# Mutations in an antibody Fv against a CHC2 zinc finger

The antibody covers a surface of strands, loops and helices on the target, a CHC2 zinc finger from Lactobacillales. Charged side chains lie there alongside leucines, glycines and a tyrosine.

Target sequence: MEELTEKAKTKDIVSVAESLGIKLTRTGQSYKGEWAGHDSFSFNPRKNTFDWYGRGLLGDTIDLVKTIKDVNFKGV

Starting Fv: VH: EVQLVESGGGLVQPGGSLRLSCAASGFTLHDYQMHWVRQAPGKGLEWVASIIPITGRLSYADSVKGRFTISADTSKNTAYLQMNSLRAEDTAVYYCARREERGFHYWGQGTLVTVSS VL: DIQMTQSPSSLSASVGDRVTITCRASQSDDDNLAWYQQKPGKAPKLLIYSASTLASGVPSRFSGSRSGTDFTLTISSLQPEDFATYYCQQHDLYSFTFGQGTKVEIK

A model of the two together, with the target as the first chain:
């Protein structure tokens, strides 16, 4: 997790999402994400942001790492 | 069932302070991004602030930066808006809201803040 | 910050009319615009998200569309319960912006 957080500071959102095990499918200029039974992720590579609309969470690469780390710690 | 209930509104003089509460039920507030949206009487909607409790990210509209503070208390499942240095233009109904379906799907009933001499 | 221009600011219409409301956004990388209905004394109700997707329980007479940075809400046949104020809304990571609203009044 510490190494992934450091990579998130310098990496694009798509690369970070893939490193976290999120399955990505391109949808126009964005990507749809599926992870651990969750399928309500959208990723914007131009703005380097994610939208977890099942949870109403909008964030950057650092927020993504912190969010996935928190969910993994608690379980799905 | 998801419910949001605002409280803490009232009459306050300019320069005063007030703290609003948003009590959440039907979901764990810590796991969601929470928002405050206000509406001055007879006017449109204005987003005010948001918090992501998981990450600690706080965001504010320019109109309230430096005067308002959003926070959350996970143990009480409650979000707060601390409003300082209040101005007449802060008079509004304050809603808390949660996004779902890529929009603000859940809203409270609102709490009225009146800033007047 | 995203800037939006919603038009018209108000309109008068009769039951059965086709009503069109427009928002022009200063930027839009995708279809992340939402539409809300608000009746006096009530919280807003989400109608449409992602520019064109109806929210759960919203009647099919409501539709949304996008052309570039121009977004349109259409009510195909206005009903008595549709007299309300309508808002568009878009966001970036740090800020959320509502249009100024369109009041739809009975003629």
């Amino acid at each position: 997790m510490e190494e992934l957080t450091e990579k998130a500071k310098t990496k694009d959102i798509v690369s970070v999402a893939e490193s976290l095990g999120i399955k990505l499918t391109r949808t126009g200029q964005s990507y749809k994400g599926e992870w651990a039974g969750h399928d309500s992720f959208s990723f914007n590579p131009r703005k380097n942001t994610f939208d977890w609309y099942g949870r109403g969470l909008l964030g950057d690469t650092i927020d993504l790492v912190k969010t996935i780390k928190d969910v993994n710690f608690k379980g799905v | 069932e998801v419910q949001l209930v605002e409280s803490g509104g009232g009459l306050v003089q300019p320069g005063g302070s007030l703290r609003l509460s948003c009590a959440a039920s039907g979901f764990t507030l810590h796991d969601y991004q929470m928002h405050w949206v206000r509406q001055a009487p007879g006017k449109g909607l204005e987003w005010v602030a948001s918090i992501i409790p998981i990450t600690g990210r706080l965001s504010y509209a320019d109109s309230v930066k430096g005067r308002f503070t959003i926070s959350a208390d996970t143990s009480k499942n409650t979000a707060y808006l601390q409003m300082n240095s209040l101005r007449a233009e802060d008079t509004a109904v304050y809603y808390c809201a949660r996004r779902e379906e890529r929009g603000f799907h859940y809203w409270g009933q609102g709490t009225l803040v009146t800033v007047s001499s | 910050d995203i800037q939006m221009t919603q038009s018209p600011s108000s309109l008068s219409a009769s039951v059965g009319d086709r009503v069109t409301i427009t928002c022009r956004a200063s930027q839009s990388d995708d279809d992340n615009l939402a539409w809300y209905q608000q009746k006096p004394g009530k919280a807003p109700k989400l109608l449409i998200y992602s520019a064109s997707t109806l929210a759960s329980g919203v009647p099919s007479r409501f539709s949304g569309s996008r052309s570039g940075t121009d977004f349109t809400l259409t009510i195909s046949s206005l009903q008595p319960e549709d007299f309300a104020t309508y808002y568009c809304q878009q966001h970036d990571l740090y800020s959320f912006t509502f249009g100024q609203g369109t009041k739809v009044e009975i003629k």

All structures and binding outcomes here come from computation rather than experiment. HC and LC denote the binder's heavy and light chains, and numbering is sequential along each chain. Each design is made from, and compared with, the best so far, called the incumbent.

## 1. HC E100Y

Assessed for target binding, the HC E100Y variant is predicted to bind about as strongly as the incumbent, the starting Fv. HC Glu100, in CDR-H3, only grazes target Tyr53, and tyrosine does little more, brushing Tyr53 and Gly54. The ring apparently finds little surface to bury and is not kept.

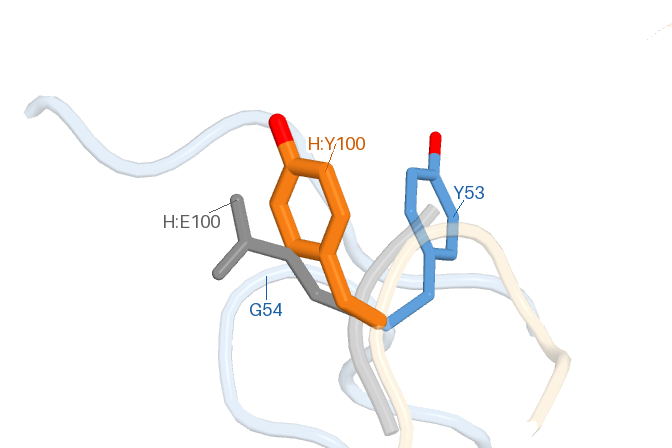
HC E100Y beside target Tyr53 and Gly54, with the old side chain in gray, the new one in orange and target residues in blue. Dashes in these pictures mark polar contacts in a single prediction; a bond that most other predictions lack is treated as absent in the text.

## 2. HC Y32I/R99Y and LC Y94W

The binder bearing HC Y32I/R99Y and LC Y94W is predicted to engage the target less tightly than the incumbent does. HC Ile32 loses the tyrosine's contact with target Arg55, and HC Tyr99 gives up the arginine's salt bridge to target Asp51. In CDR-L3, LC Trp94 settles against target Leu58, Gly59 and Asp60. The losses may outweigh this gain, but the effects cannot be separated.

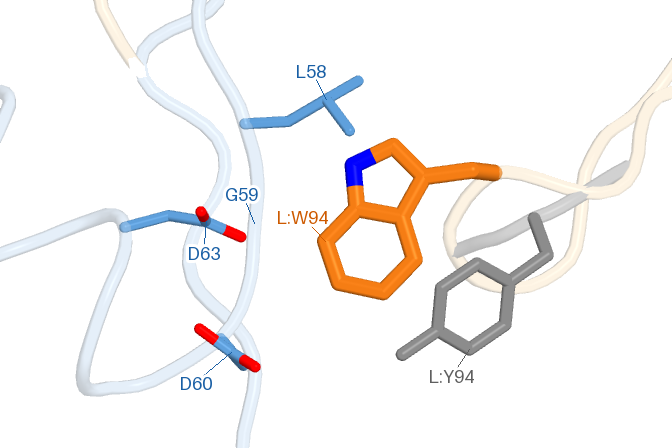
LC Y94W with target Leu58, Gly59, Asp60 and Asp63.

## 3. LC Y94F

Once LC Y94F is introduced, the Fv becomes a tighter binder in the model. LC Tyr94 only skims target Asp60, whereas phenylalanine lies against Thr49, Leu58, Gly59 and Asp60. Removing the hydroxyl plausibly lets the ring nestle in without burying a polar group. Elsewhere, HC Asp31 gains a salt bridge to target Arg55, and LC Asp29 loses one to target Arg46. This design becomes the incumbent.

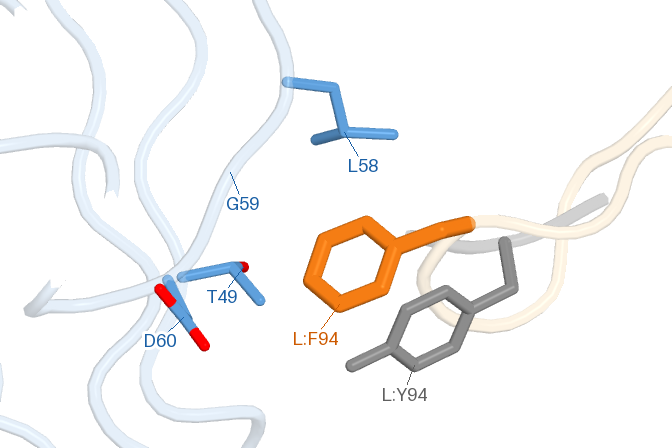
LC Y94F with target Thr49, Leu58, Gly59 and Asp60.

## 4. HC Y32E and LC D29E/D30G

Set against the incumbent, the variant with HC Y32E and LC D29E/D30G is predicted to bind more weakly. HC Glu32 touches target Arg55 as the tyrosine did, but forms no salt bridge, and neighbouring HC Asp31 loses its own to that arginine. LC Glu29 pairs with target Lys47, while LC Gly30 drops a faint contact with target Asn44. Hydrogen bonds from HC Thr55 and Arg99 also disappear, and no single mutation can be blamed.

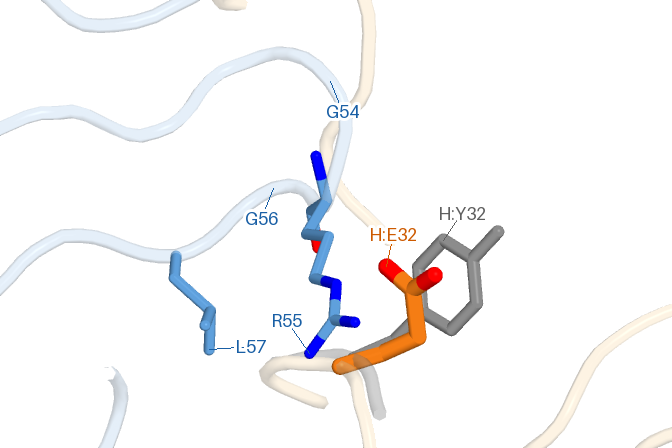
HC Y32E with target Gly54, Arg55, Gly56 and Leu57.

## 5. HC T55H/R99K and LC F94H

With HC T55H/R99K and LC F94H, computed binding is far weaker than the incumbent's. HC His55, in CDR-H2, trades the threonine's hydrogen bond to target Asp63 for one to Thr67. HC Lys99 stays positive but forms no salt bridge with target Asp51. The more polar LC His94 leaves the patch that phenylalanine covered. Any of these changes could contribute.

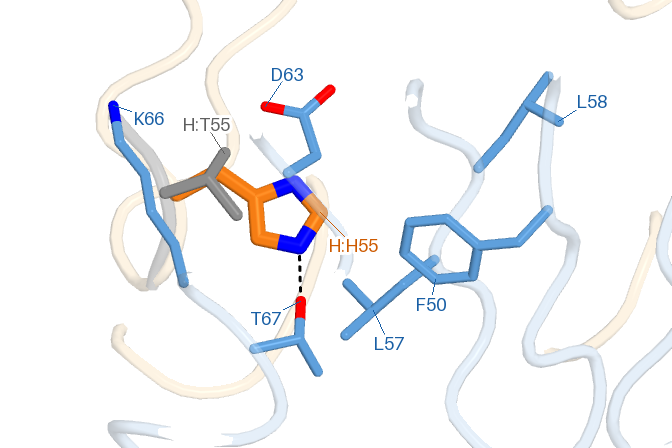
HC T55H with target Phe50, Leu57, Leu58, Asp63, Lys66 and Thr67.

## 6. HC R99E

The binder bearing HC R99E is expected to hold the target far less tightly than the incumbent does. HC Arg99 forms a salt bridge with target Asp51 and a hydrogen bond to the Gly56 backbone. Glutamate makes neither and probably repels the aspartate. HC Gln33 also loses its hold on target Leu57 and Leu58.

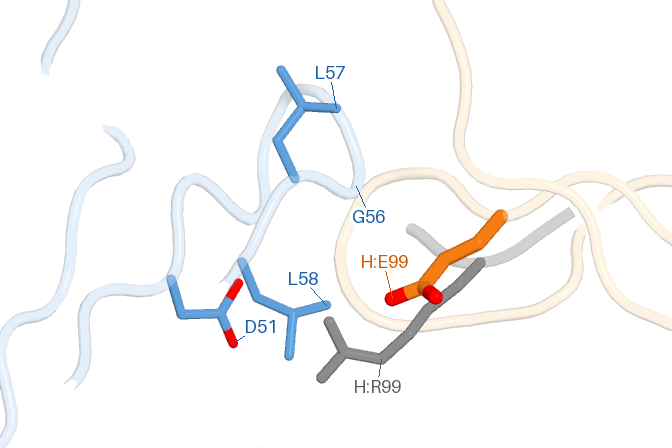
HC R99E with target Asp51, Gly56, Leu57 and Leu58.

## 7. HC I54V

Introducing HC I54V makes the Fv a tighter predicted binder. HC Ile54 rests against Thr67 and Asp70 on a target helix, and the shorter valine touches only Asp70. Farther away, LC Asp29 gains a salt bridge and a backbone hydrogen bond to target Arg46. The smaller side chain may let the Fv sit better, though the local contacts do not explain the gain. This design is the new incumbent.

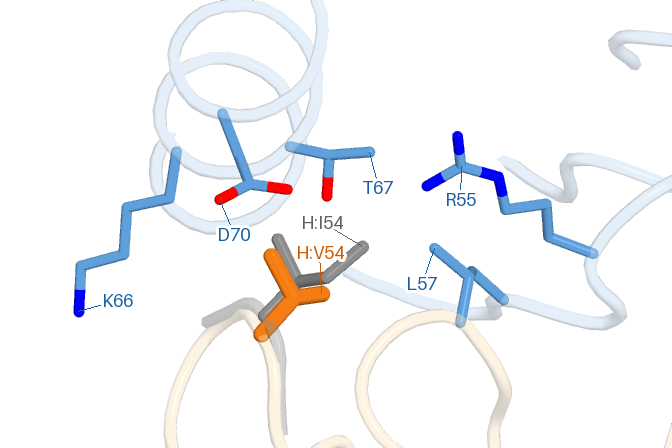
HC I54V with target Arg55, Leu57, Lys66, Thr67 and Asp70.

## 8. HC H30R/R57H/E101F

Between the HC H30R/R57H/E101F variant and the incumbent, the variant is predicted to bind tighter. HC Arg30 forms a salt bridge with target Asp70, which histidine hardly reached, although it also nears the like charge of Lys74. HC His57 replaces the arginine's salt bridges to target Asp60 and Asp63 with a hydrogen bond to Asp63. HC Phe101 retains the glutamate's main-chain hydrogen bond with target Tyr53 and lays its ring against Tyr53 and Gly54. The credit cannot be divided, and all three pass into the new incumbent.

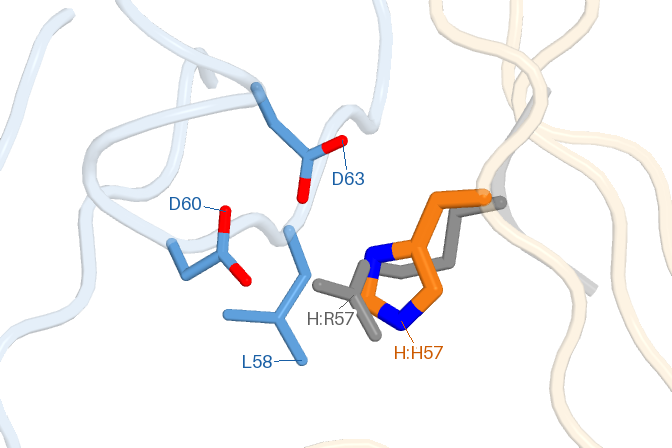
HC R57H with target Leu58, Asp60 and Asp63.

## 9. HC R99Q

For the HC R99Q variant, modelled binding is far weaker than the incumbent's. Glutamine can donate hydrogen bonds but lacks the charge with which arginine pairs with target Asp51. The variant cannot be placed reliably on the target, so its contacts are unknown.

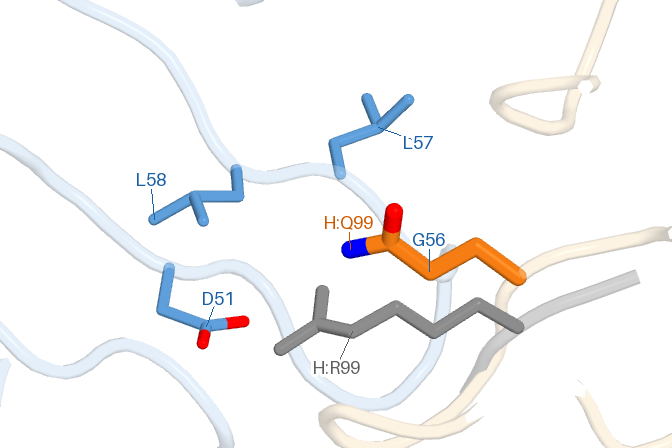
HC R99Q with target Asp51, Gly56, Leu57 and Leu58.

## 10. LC D29Q

The binder bearing LC D29Q is predicted to engage the target about as tightly as the incumbent does. In CDR-L1, the aspartate's salt bridge to target Lys47 becomes a neutral hydrogen bond. The charge seems dispensable here, and the incumbent stands.

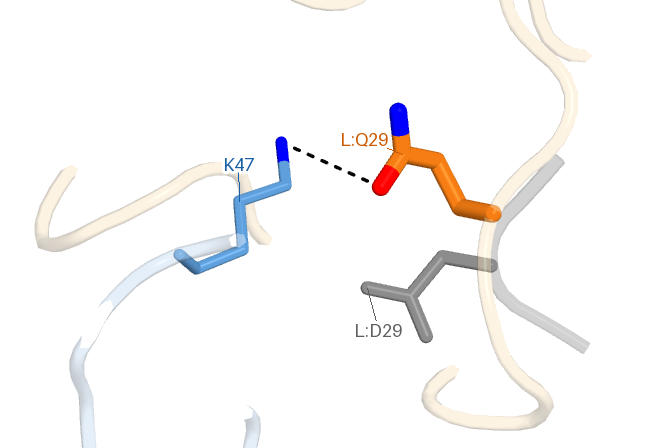
LC D29Q with target Lys47.

## 11. HC R99N

Once HC R99N is introduced, the Fv becomes a far weaker binder in the model. Asparagine preserves the hydrogen bond to the target's Gly56 backbone but not the salt bridge to Asp51, which suggests that the backbone bond is insufficient. LC His91 also slips off target Leu58.

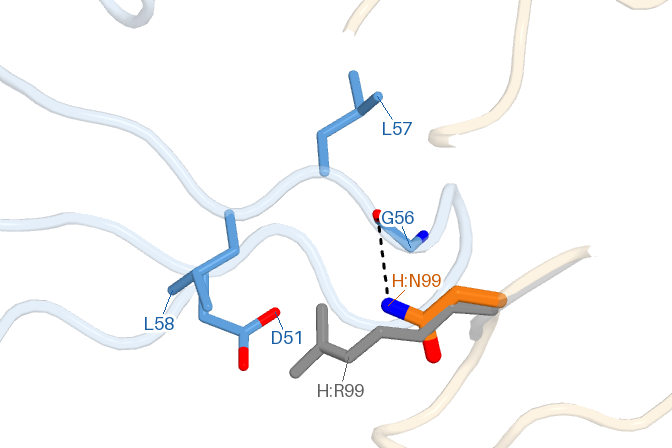
HC R99N with target Asp51, Gly56, Leu57 and Leu58.

## 12. LC D29F

The LC D29F variant and the incumbent are expected to bind about equally. Phenylalanine gives up the salt bridge and merely brushes target Lys47. A new hydrogen bond from LC Asn32 to target Asp51 may compensate, but with design 10 the result suggests a tolerant position. The mutation is not kept.

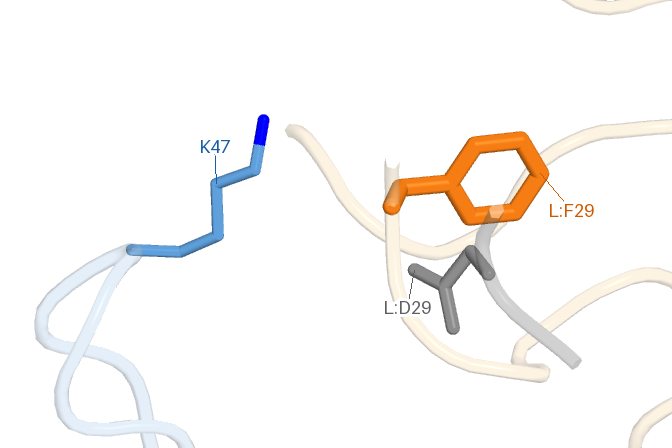
LC D29F with target Lys47.

## 13. HC H57R/F101L and LC F94Y

With HC H57R/F101L and LC F94Y, predicted binding falls far below the incumbent's. HC Arg57 recovers its salt bridges to target Asp60 and Asp63, while HC Leu101 holds target Tyr53 but loses Gly54. LC Tyr94 makes no lasting contact, and HC Gln33 lets go of target Leu57 and Leu58. Design 3 suggests that the restored hydroxyl accounts for part of the decline.

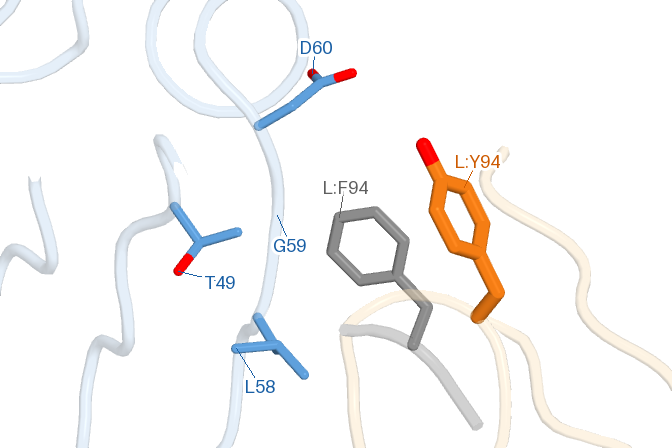
LC F94Y with target Thr49, Leu58, Gly59 and Asp60.

## 14. HC Q33L

The binder bearing HC Q33L is computed to engage the target far less tightly than the incumbent does. HC Gln33, in CDR-H1, lies against target Leu57 and hydrogen-bonds to the Leu58 backbone. Leucine cannot make that bond and only skims these residues. Despite its hydrophobic neighbours, the site appears to need a polar partner for the target's main chain.

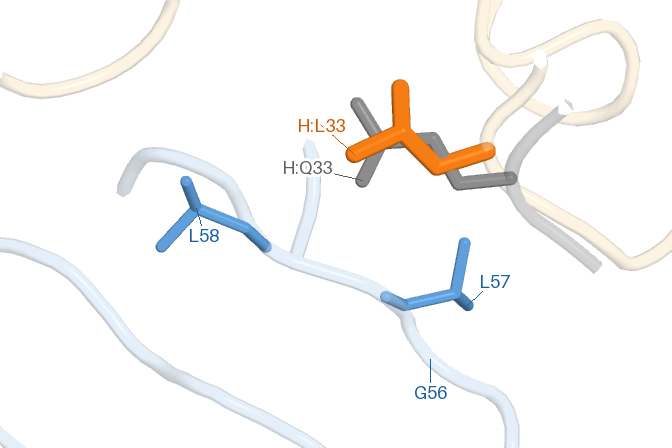
HC Q33L with target Gly56, Leu57 and Leu58.

## 15. LC L93N

Introducing LC L93N leaves predicted binding about the same. Leucine leans on target Lys47, whereas asparagine only grazes Lys47, Thr49 and Leu58. The hydrophobic contact seems to contribute little, and the incumbent is retained.

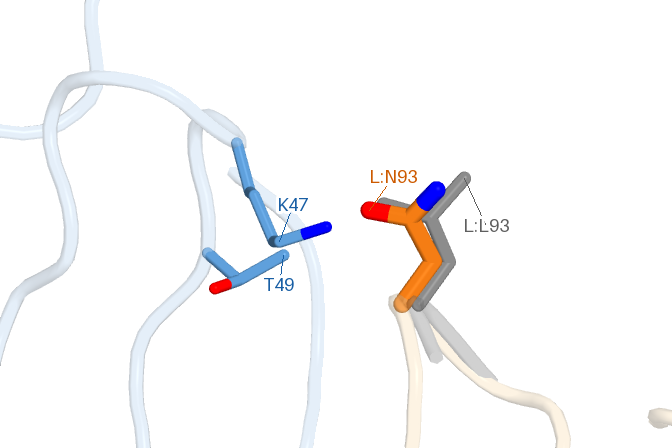
LC L93N with target Lys47 and Thr49.

## 16. HC R99K

Compared with the incumbent, the HC R99K variant is predicted to bind far more weakly. No dependable bound arrangement emerges, so its contacts cannot be read. Since lysine is also positive, charge alone seems insufficient. Arginine's longer reach and broad guanidinium group probably let it engage target Asp51 and Gly56 together.

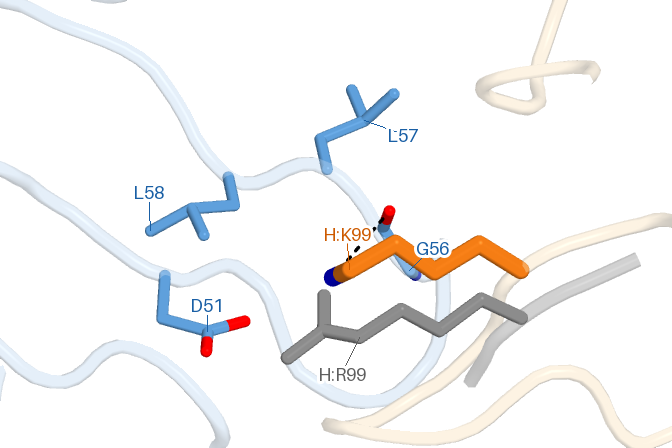
HC R99K with target Asp51, Gly56, Leu57 and Leu58.

## 17. HC F101H/R102S and LC D92G

For the variant with HC F101H/R102S and LC D92G, computed binding is far weaker than the incumbent's. HC His101 stays with target Tyr53 but loses Gly54. HC Ser102 forfeits the arginine's salt bridge to target Asp51, along with its hydrogen bond and close contact with Tyr53. LC Gly92 removes a salt bridge to target Lys47. The lost charge pairs are plausible causes, though neither is tested alone.

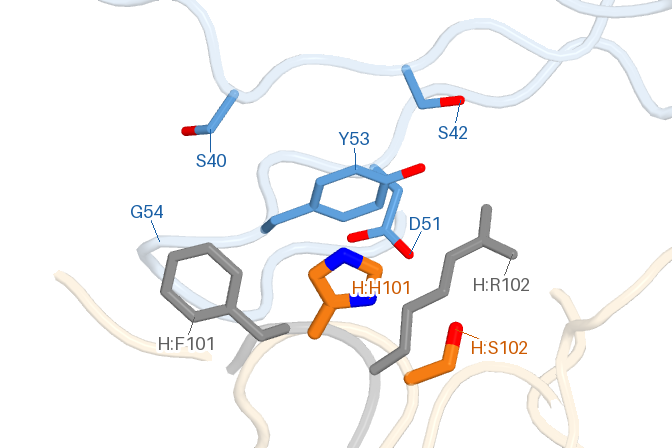
HC F101H/R102S with target Ser40, Ser42, Asp51, Tyr53 and Gly54.

## The best design and the target's preferences

Design 8 is the best overall, carrying HC H30R/I54V/R57H/E101F and LC Y94F. It is predicted to bind far more strongly than the starting Fv, with a confidently modelled interface.

Final Fv: VH: EVQLVESGGGLVQPGGSLRLSCAASGFTLRDYQMHWVRQAPGKGLEWVASIIPVTGHLSYADSVKGRFTISADTSKNTAYLQMNSLRAEDTAVYYCARREFRGFHYWGQGTLVTVSS VL: DIQMTQSPSSLSASVGDRVTITCRASQSDDDNLAWYQQKPGKAPKLLIYSASTLASGVPSRFSGSRSGTDFTLTISSLQPEDFATYYCQQHDLFSFTFGQGTKVEIK

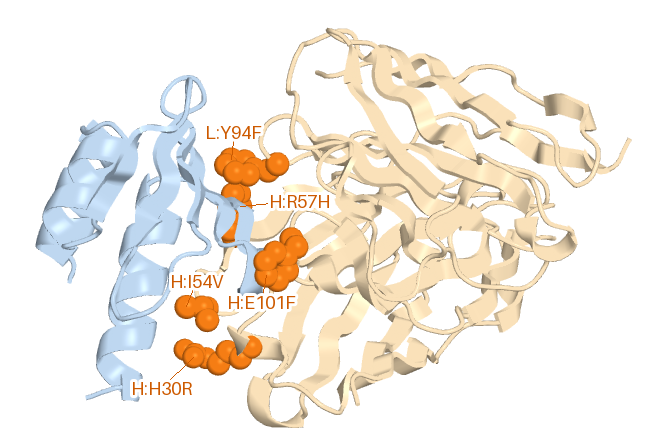
The final complex, with the target in pale blue, the binder in pale orange and side chains that differ from the start as orange spheres.

The predictions favor three features most clearly: arginine at HC 99 for target Asp51 and the Gly56 backbone, glutamine at HC 33 for Leu57 and the Leu58 backbone, and phenylalanine at LC 94 over Thr49 and Leu58 to Asp60. They also prefer valine to isoleucine at HC 54, beside the target helix.

HC Arg30 at target Asp70, HC His57 at Asp63 and HC Phe101 at Tyr53 are favored as a set. HC Tyr32 at target Arg55, HC Thr55 at Asp63, HC Arg102 at Asp51 and LC Asp92 at Lys47 look worth keeping, though they change only alongside other mutations. HC 100, LC 29 and LC 93 tolerate the substitutions tried.

The predictions argue against replacing HC Arg99, even with lysine, against trading the amide at HC 33 for a purely hydrophobic side chain, and against a polar ring at LC 94.